# Mutating a minibinder against an Angiostrongylus LRRCT domain-containing protein

Target, an LRRCT domain-containing protein from Angiostrongylus costaricensis: MPDLRVLDLSNNEIVLKESDVDFLTHTPRLTQLYLRRAFTATINRTIQFDLMMRMFRRANLKYLEVLDLSYNFLQSVPYDLPCPFPSLTTLDLRQNFLKTLYVNSSCLSNIQFLDLSRNQFYSLTPSFRQLATMAQMDTYVLRNPFHCDCKSTDYISWVRNTNVIRDKHMLVCDRASPRDFVGTRLVEVPLQKLDCSINLFVMSSWNPSSYFVFPVFLLFIRFM

Starting binder, 64 residues: MVKIKLEFDEPEIELSSKGDFSSAMKVLSTLFERYSKRKSKVMTPEEAEQFKKKFDEMMKEEEK

In silico complex, binder last:
């Protein structure tokens, strides 16, 4: 099928088999591949994502510009995720469980747009900041649970000074120390006032009459 | 419910079926191979309708 340009497999309950690894070899001139909410029914996501990557590596879609993997419960991506797609300009990873992104920056030579919104980024790691700076792509990280404490100064300062985080003015502290800064925008939080106080009041959300039974009771909660 | 969208330069094909996705991928692989052998490399609206009709027929056979 050499004249197919767009393949949209979104909103399917895909369960890949070994026999499916050659599927994309039939569509060598694809420019857009949508796999939004495509792997939601699988019992073993590790096997499915390994098969997905084998399918990508087999096809080597050299004309692909858009890859949408949003809404797929991804906890990580392999280092070579973009490498089968040398023409890739747009990578959509919204609404997964990513805590960072670590991919081969040499494979992102044409990248223009990266959406990481609605993931599990508590911070922007040094390796991620290096990747984003080298790739010079428009990056979106809205609705990530950013932490703002004494360890956050470096990444928050970087966010304020970089030109690659396009939604930086909408980013907020999901957690903070001191807690007064929860909900404060990253571009506004007073970095000199951030601390690393122990948050002993996590247990105060329940009301025990015997609050002083803390060592044994805390251990019991940890096993729930 | 399987839903697949195929877009070419002019025509767009929407495929749907009650079958499972493994069956849909098998049928699509067969059709992709058949249509790769046609004289024209450009999908026309008439060929797109025939493609959809054939997909529906083959998916019914997979249900049996």
């Amino acid at each position: 099928m050499p004249d197919l340009r767009v393949l949209d497999l979104s909103n399917n309950e895909i369960v890949l088999k070994e026999s499916d690894v050659d599927f994309l070899t039939h569509t060598p001139r694809l420019t857009q591949l949508y796999l939004r909410r495509a792997f939601t029914a699988t019992i073993n996501r590790t096997i499915q994502f390994d098969l997905m990557m084998r399918m990508f590596r087999r096809a080597n879609l050299k004309y692909l510009e858009v890859l949408d993997l949003s809404y797929n419960f991804l906890q990580s991506v392999p280092y070579d995720l973009p490498c089968p797609f040398p023409s890739l300009t747009t990578l959509d990873l919204r609404q997964n469980f990513l805590k960072t992104l670590y991919v081969n920056s040499s494979c992102l030579s044409n990248i223009q747009f990266l959406d990481l919104s609605r993931n599990q980024f508590y911070s922007l790691t040094p390796s991620f900041r290096q990747l984003a700076t080298m790739a010079q792509m428009d990056t979106y990280v809205l609705r990530n649970p950013f932490h703002c404490d004494c360890k956050s100064t470096d990444y928050i300062s970087w966010v304020r000074n970089t030109n690659v985080i396009r939604d930086k003015h909408m980013l907020v502290c999901d957690r903070a120390s001191p807690r007064d800064f929860v909900g404060t925008r990253l571009v506004e939080v007073p970095l000199q006032k951030l601390d690393c106080s122990i948050n002993l009041f996590v247990m105060s959300s329940w009301n025990p009459s015997s609050y002083f039974v803390f060592p044994v009771f805390l251990l019991f909660i940890r096993f729930m | 419910m399987v839903k697949i969208k195929l877009e070419f330069d002019e025509p767009e094909i929407e495929l749907s079926s009650k079958g499972d996705f493994s069956s849909a991928m098998k049928v699509l692989s067969t059709l992709f191979e058949r249509y790769s052998k046609r004289k024209s490399k450009v999908m026309t609206p008439e060929e797109a309708e025939q493609f959809k009709k054939k997909f529906d027929e083959m998916m019914k056979e997979e249900e049996k």

The site lay near the start of the target sequence. The binder's first strand paired with a target strand through backbone hydrogen bonds to Arg5, Val6 and Asp8. Along the binder's first helix, Phe21 rested on target Leu9, Asn12 and Ile14, while Met25, Leu28 and Phe32 gathered around target Phe23. Binder loops met the target's Met1 and Asp3.

All structures and binding changes described here were computed, and none was measured experimentally.

## E7Q + S36M

E7Q + S36M was predicted to weaken binding relative to the starting design. Binder Gln7 kept the strand's hydrogen bonds, while Met36, in the first helix, only grazed target His26. Binder Arg38 and Met43 both let go of target Asp3, suggesting a disturbance of the nearby loop.

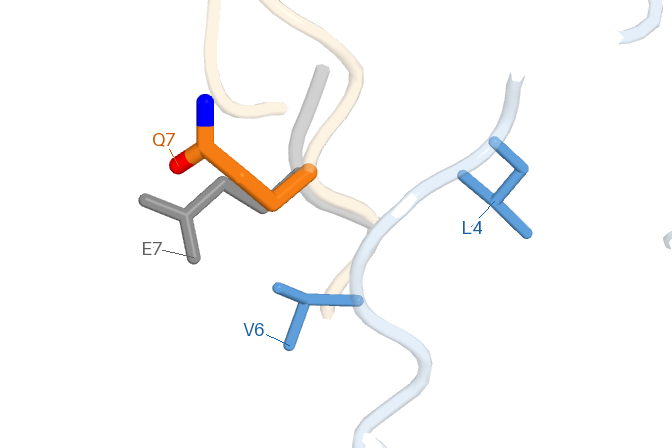
E7Q near target Leu4 and Val6, with the old side chain gray, the new one orange and target residues blue. Dashes in these pictures mark polar contacts in a single prediction; the text follows the consensus of the predictions, so the two can differ.

## M1D + K3A + F32W + R38N

A large loss was predicted for M1D + K3A + F32W + R38N, and no reliable bound arrangement emerged. Binder Phe32 had fitted among target Met1, Leu4, Phe23, His26 and Thr27, where tryptophan may have been too bulky. R38N also removed the charge that had paired with target Asp3.

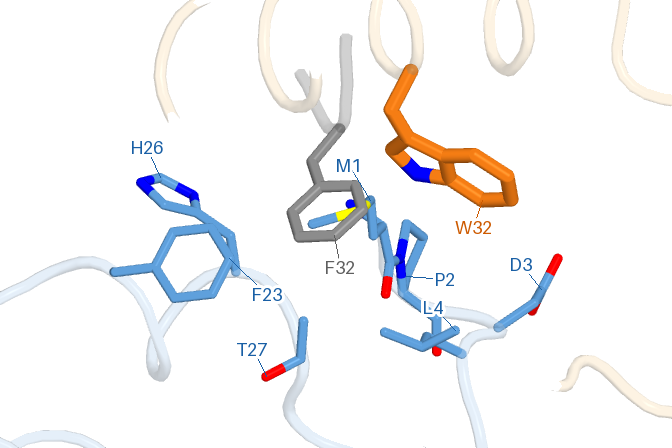
F32W among target Met1, Leu4, Phe23, His26 and Thr27.

## M1F + F8I + D9E + F32E

The candidate M1F + F8I + D9E + F32E was predicted to bind far worse, with its position on the target uncertain. It removed the binder's rings at 8 and 32, both of which had touched target Met1 and Leu4. Burying glutamate in such nonpolar surroundings is generally costly, although F32E was not tested alone.

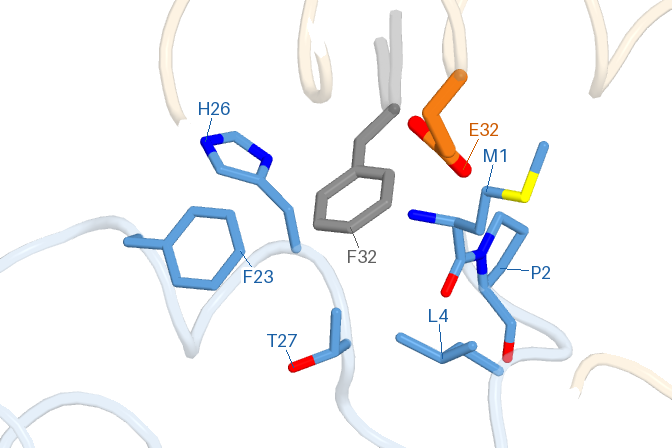
F32E with target Met1, Leu4, Phe23, His26 and Thr27.

## M1H + I4L + K5F + F51Y

M1H + I4L + K5F + F51Y was computed to be strongly unfavorable and could not be placed with confidence. In the binder's pairing strand, Ile4 had touched target Leu9, and Lys5 had lain against target Asp8. Losing a beta-branched strand former and a positive charge beside an acid may have loosened the pairing.

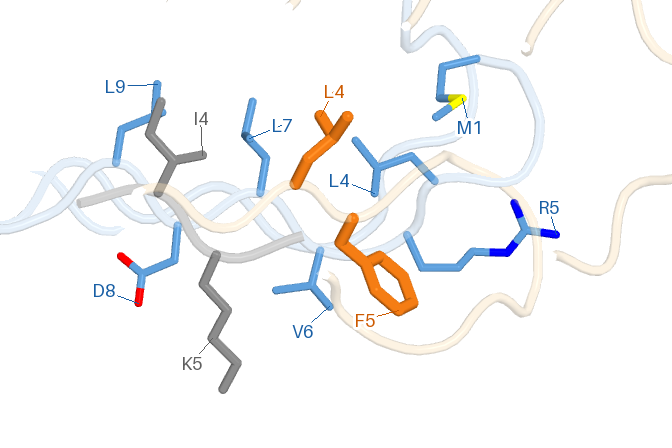
K5F and I4L laid onto the earlier design's pose, beside target Val6, Leu7, Asp8 and Leu9.

## E7N + F8I + M25G + S36G

E7N + F8I + M25G + S36G was expected to hurt binding. Binder Asn7 lost the backbone bond to target Arg5, Ile8 no longer reached target Asp3, and Gly25 gave up most of methionine's contact with target Asp20 and Phe23. The glycines may also have destabilized the binder's helix.

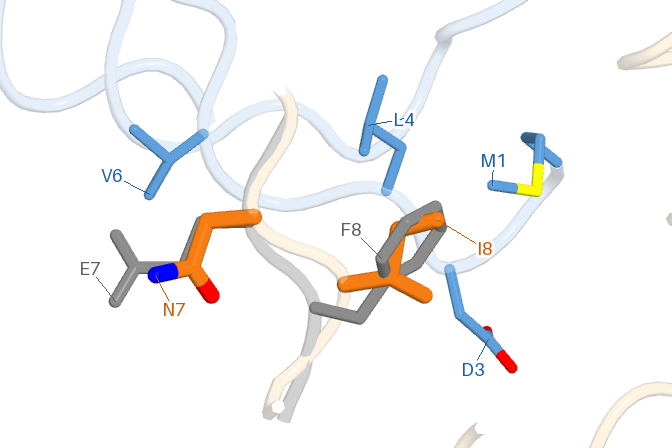
E7N and F8I near target Met1, Asp3, Leu4 and Val6.

## V2Q + E7Y + S29Q + K41I

Binding was predicted to weaken sharply with V2Q + E7Y + S29Q + K41I. Binder Tyr7 preserved the strand pairing, and Gln29 in the helix gained a hydrogen bond to target His26. However, binder Phe32 lost that histidine and Arg38 lost its salt bridge. These mixed changes did not explain so large a drop.

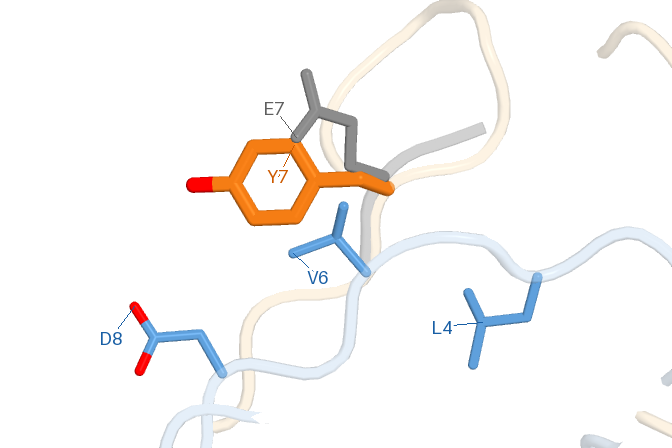
E7Y beside target Leu4, Val6 and Asp8.

## M25L + S29V + S40G + K41G

M25L + S29V + S40G + K41G left predicted binding about the same. Binder Leu25 took over methionine's contacts, and Val29 settled against target Phe23 and His26, which serine had only brushed. Those nonpolar gains may have been offset as binder Phe32 lost target Leu4 and His26, and Arg38 lost target Asp3.

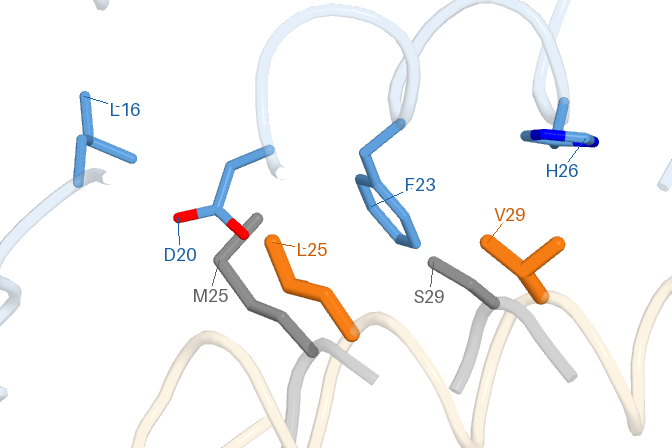
M25L and S29V facing target Leu16, Asp20, Phe23 and His26.

## M25T + M43R

M25T + M43R was computed to be roughly neutral. Binder Thr25 still touched target Phe23 and could hydrogen-bond to target Asp20. In the loop, Arg43 kept neither of methionine's contacts with target Met1 and Asp3, and the binder's Arg38 salt bridge disappeared. These loop contacts therefore seemed dispensable here.

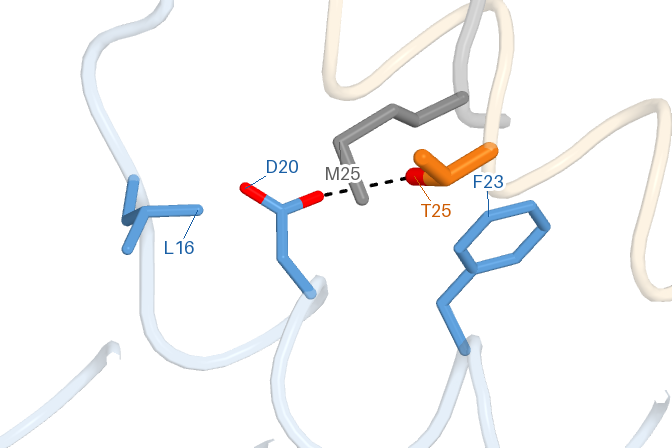
M25T near target Leu16, Asp20 and Phe23.

## S22D + S36M

A predicted loss followed S22D + S36M. Binder Asp22 formed a salt bridge with target Lys17, and Met36 pressed against target Met1 and His26, but binder Met25, Phe32 and Arg38 each lost a partner. Both candidates containing S36M had fared worse, hinting that a long side chain there disturbed its neighbors.

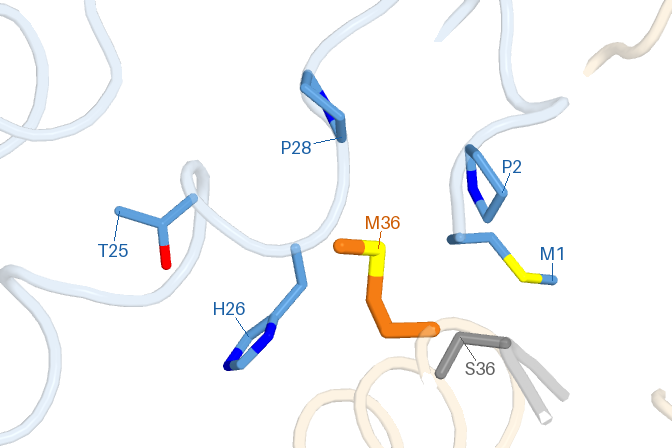
S36M beside target Met1, Pro2 and His26.

## E14D + S29V + R34I + K53Q

E14D + S29V + R34I + K53Q was predicted to strengthen binding. It became the best design so far, and all four mutations were carried forward. Of these positions only binder 29 steadily touched the target, where valine again gave Phe23 and His26 a nonpolar surface that serine lacked. Binder Phe8 also gained contact with target Pro2, and Asp9 with target Arg5. S29V was a plausible contributor, but it had appeared in a neutral candidate too, and the other mutations could have acted through the fold.

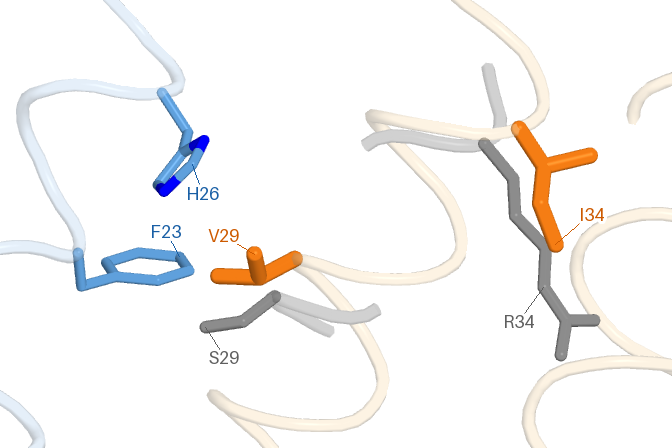
S29V and R34I, shown with target Phe23 and His26.

## E7L + F8A

E7L + F8A was predicted to bind worse than the new best design. Binder Leu7 maintained the strand pairing, but Ala8 was too small to replace a ring that had covered target Met1 through Leu4. Neighboring binder Asp9 also lost its salt bridge to target Arg5, suggesting that the ring helped position this loop.

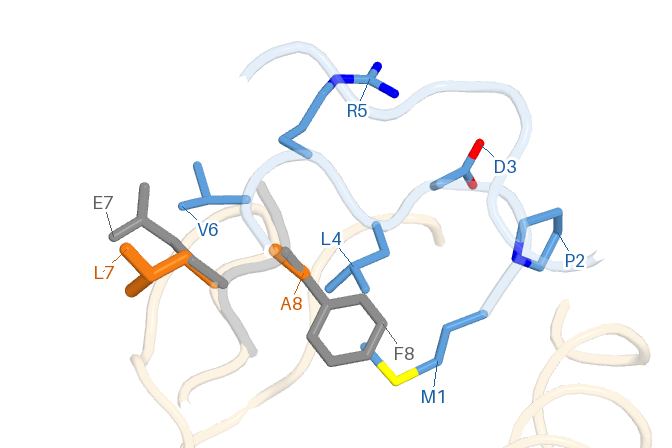
F8A and E7L along target Met1 through Val6.

## K3Q + L6V + F21H + S22V

K3Q + L6V + F21H + S22V was expected to hurt badly, and it yielded no dependable binding geometry. Binder Phe21 had lain against target Leu9, Ile14 and Leu16, a greasy surface probably ill suited to polar histidine. The candidate also shortened binder Leu6, which had touched target Leu4, and removed the Ser22 hydroxyl that had bonded to target Asp20.

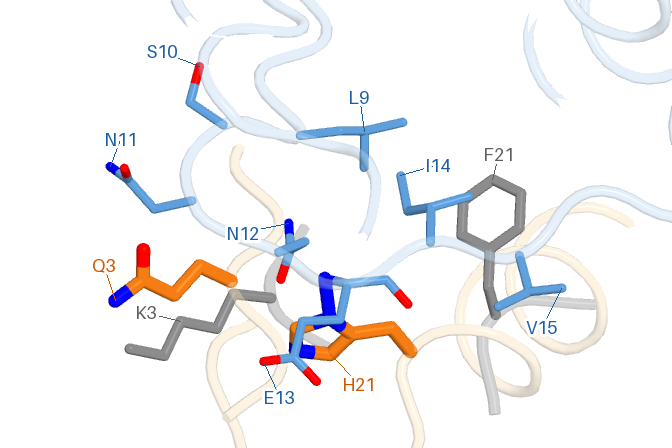
F21H and K3Q near target Leu9, Asn12 and Ile14.

## P11A + E33K

P11A + E33K brought a predicted gain, and both mutations entered the best design so far. Binder Lys33, in the helix, laid its long side chain against target His26, which glutamate had scarcely reached. Binder Phe32 regained that histidine, and Ser36 hydrogen-bonded to the backbone of target Met1. Loop position 11 had no steady target contact, so any effect of removing its proline was probably indirect.

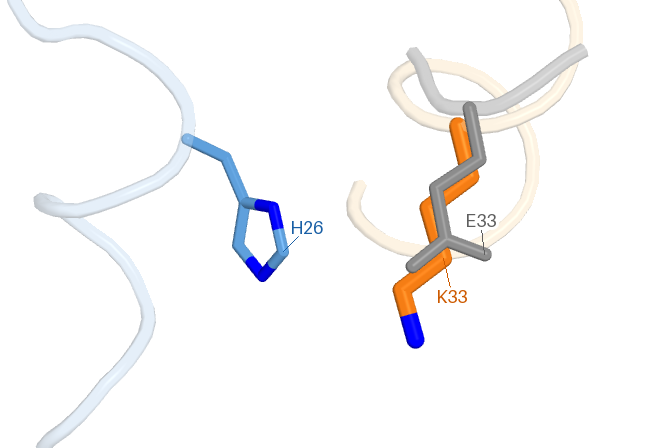
E33K beside target His26.

## I4V + M25A + L28E + F32A

A steep loss was predicted for I4V + M25A + L28E + F32A. Binder Val4 still reached target Leu9, but the helix's nonpolar face was stripped back. Ala32 made no lasting contact, Ala25 and Val29 lost target Phe23, and Glu28 placed a charge against that ring. Dismantling this cluster was the likeliest cause.

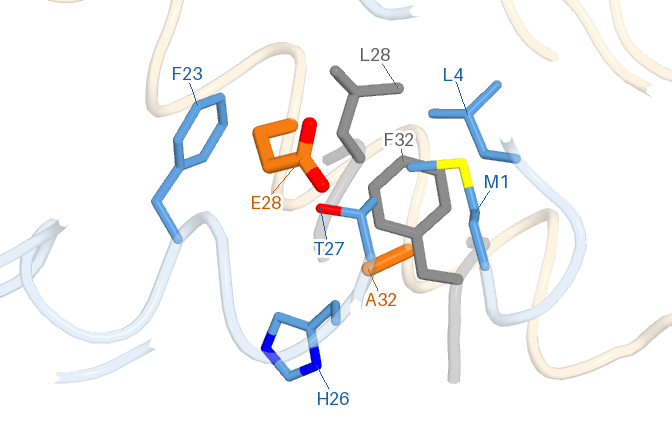
F32A and L28E with target Met1, Leu4, Phe23, His26 and Thr27.

## M25L + Y35F

No appreciable change was predicted for M25L + Y35F. Binder Leu25 added contact with target Asp20, while Phe32 and Lys33 slipped from target His26. Binder Phe35 touched target Met1 as tyrosine had, suggesting that the hydroxyl mattered little.

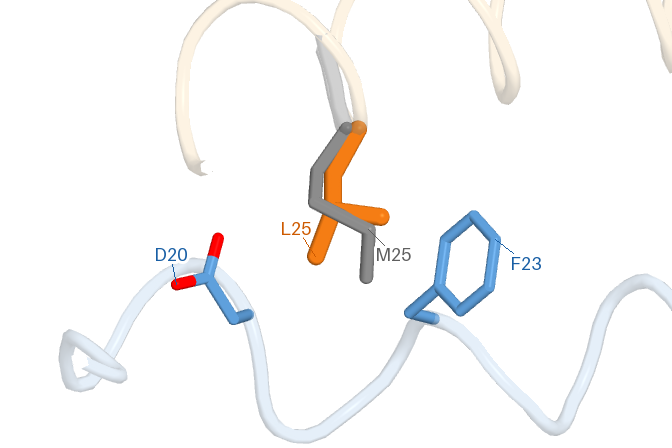
M25L against target Asp20 and Phe23.

## V2I + E12T + D20E + M25L

V2I + E12T + D20E + M25L was computed to be favorable, and all four mutations were kept in the best design so far. Binder Glu20, a loop residue one carbon longer than the aspartate it replaced, formed a salt bridge with target Lys17. Binder Leu25 touched target Asp20 as well as Phe23, while Ile2 and Thr12 made little or no contact. Because M25L had appeared in neutral candidates, the salt bridge was an appealing explanation, though an unproven one.

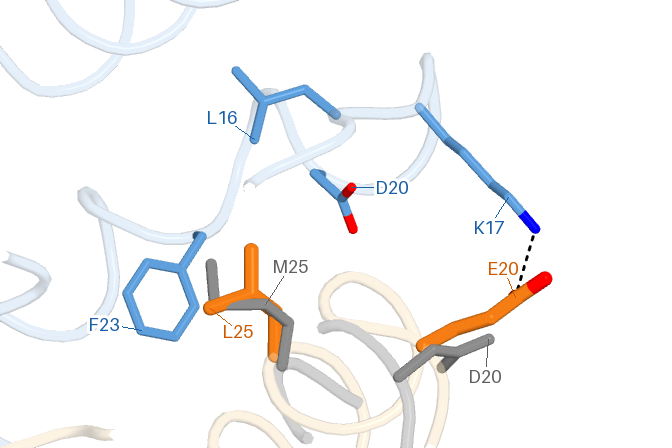
M25L and D20E near target Leu16, Lys17, Asp20 and Phe23.

## M1I + E7T + L25S + M43L

With M1I + E7T + L25S + M43L, predicted binding stayed about level. Binder Thr7 preserved the strand pairing, which relied on backbone atoms. Ser25 hydrogen-bonded to target Asp20 and still touched Phe23, much as threonine had. Binder Leu43 traded a bond to target Asp3 for contact with target Pro2.

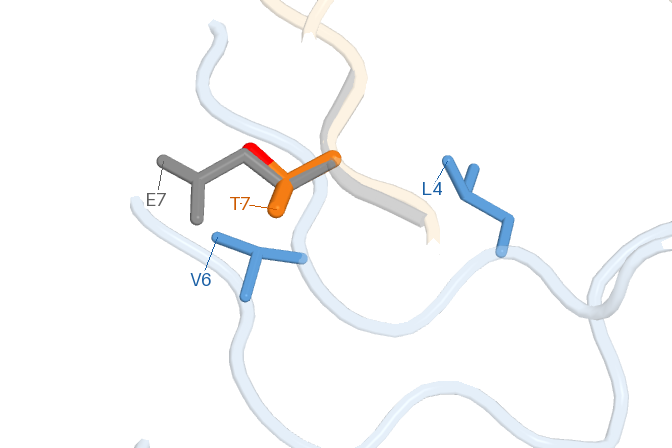
E7T beside target Leu4 and Val6.

## K3L + E20D + F21Y + K33R

K3L + E20D + F21Y + K33R was predicted to weaken binding. Binder Leu3 and Arg33 kept their predecessors' contacts, but the shorter Asp20 lost target Lys17. Binder Tyr21 gained a hydrogen bond to the backbone of target Glu13 while leaving target Leu9. The new bond may have been poor compensation for the lost salt bridge and nonpolar packing.

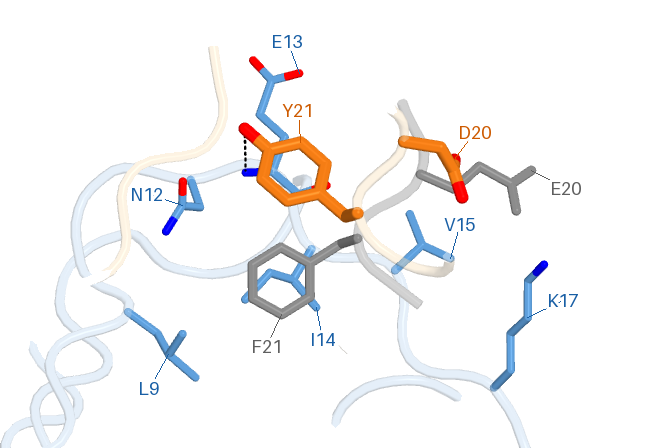
F21Y and E20D near target Leu9, Glu13, Ile14 and Lys17.

## The final design

The best design overall carried V2I + P11A + E12T + E14D + D20E + M25L + S29V + E33K + R34I + K53Q. It was predicted to bind far better than the starting design, with a confidently modelled interface.

Final binder: MIKIKLEFDEATIDLSSKGEFSSALKVLVTLFKIYSKRKSKVMTPEEAEQFKQKFDEMMKEEEK

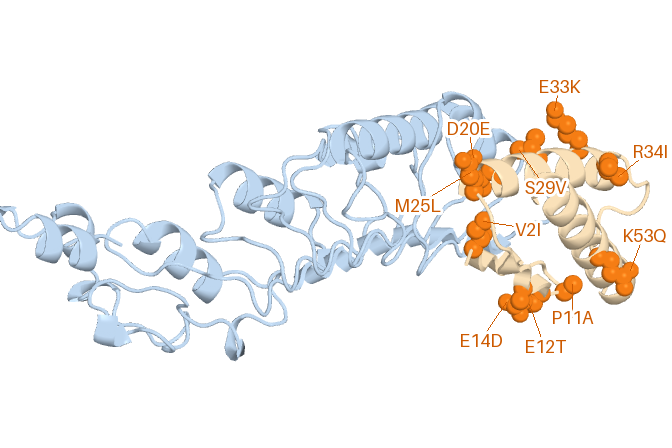
The final complex, with the target pale blue, the binder pale orange and side chains that differ from the start as orange spheres.

## What the target wants from a binder

Mutations were always tested in groups, so individual preferences remained inferences. The predictions favored a binder strand paired with target Arg5, Val6 and Asp8, supported by nonpolar binder residues at 4 and 6. They also favored phenylalanine at binder positions 8, 21 and 32, covering target Met1 and Leu4, the Leu9 and Ile14 patch, and the Phe23 and His26 surface. Every candidate that replaced one of these rings was predicted to bind worse.

Around target Phe23 and His26, the favored binder helix offered Leu28, Val29 and the long side chain of Lys33. Position 25 accepted leucine, methionine or a small hydroxyl-bearing residue. At the edges, the best design paired binder Glu20 with target Lys17, Asp9 with target Arg5, and Arg38 with target Asp3, although the last pair could be lost without a net predicted cost.

The predictions argued against charges within the nonpolar cluster, glycine or alanine at binder position 25, and methionine or glycine in place of Ser36. They did not favor candidates that gained a salt bridge or hydrogen bond while giving up the aromatic packing at binder positions 8 or 21.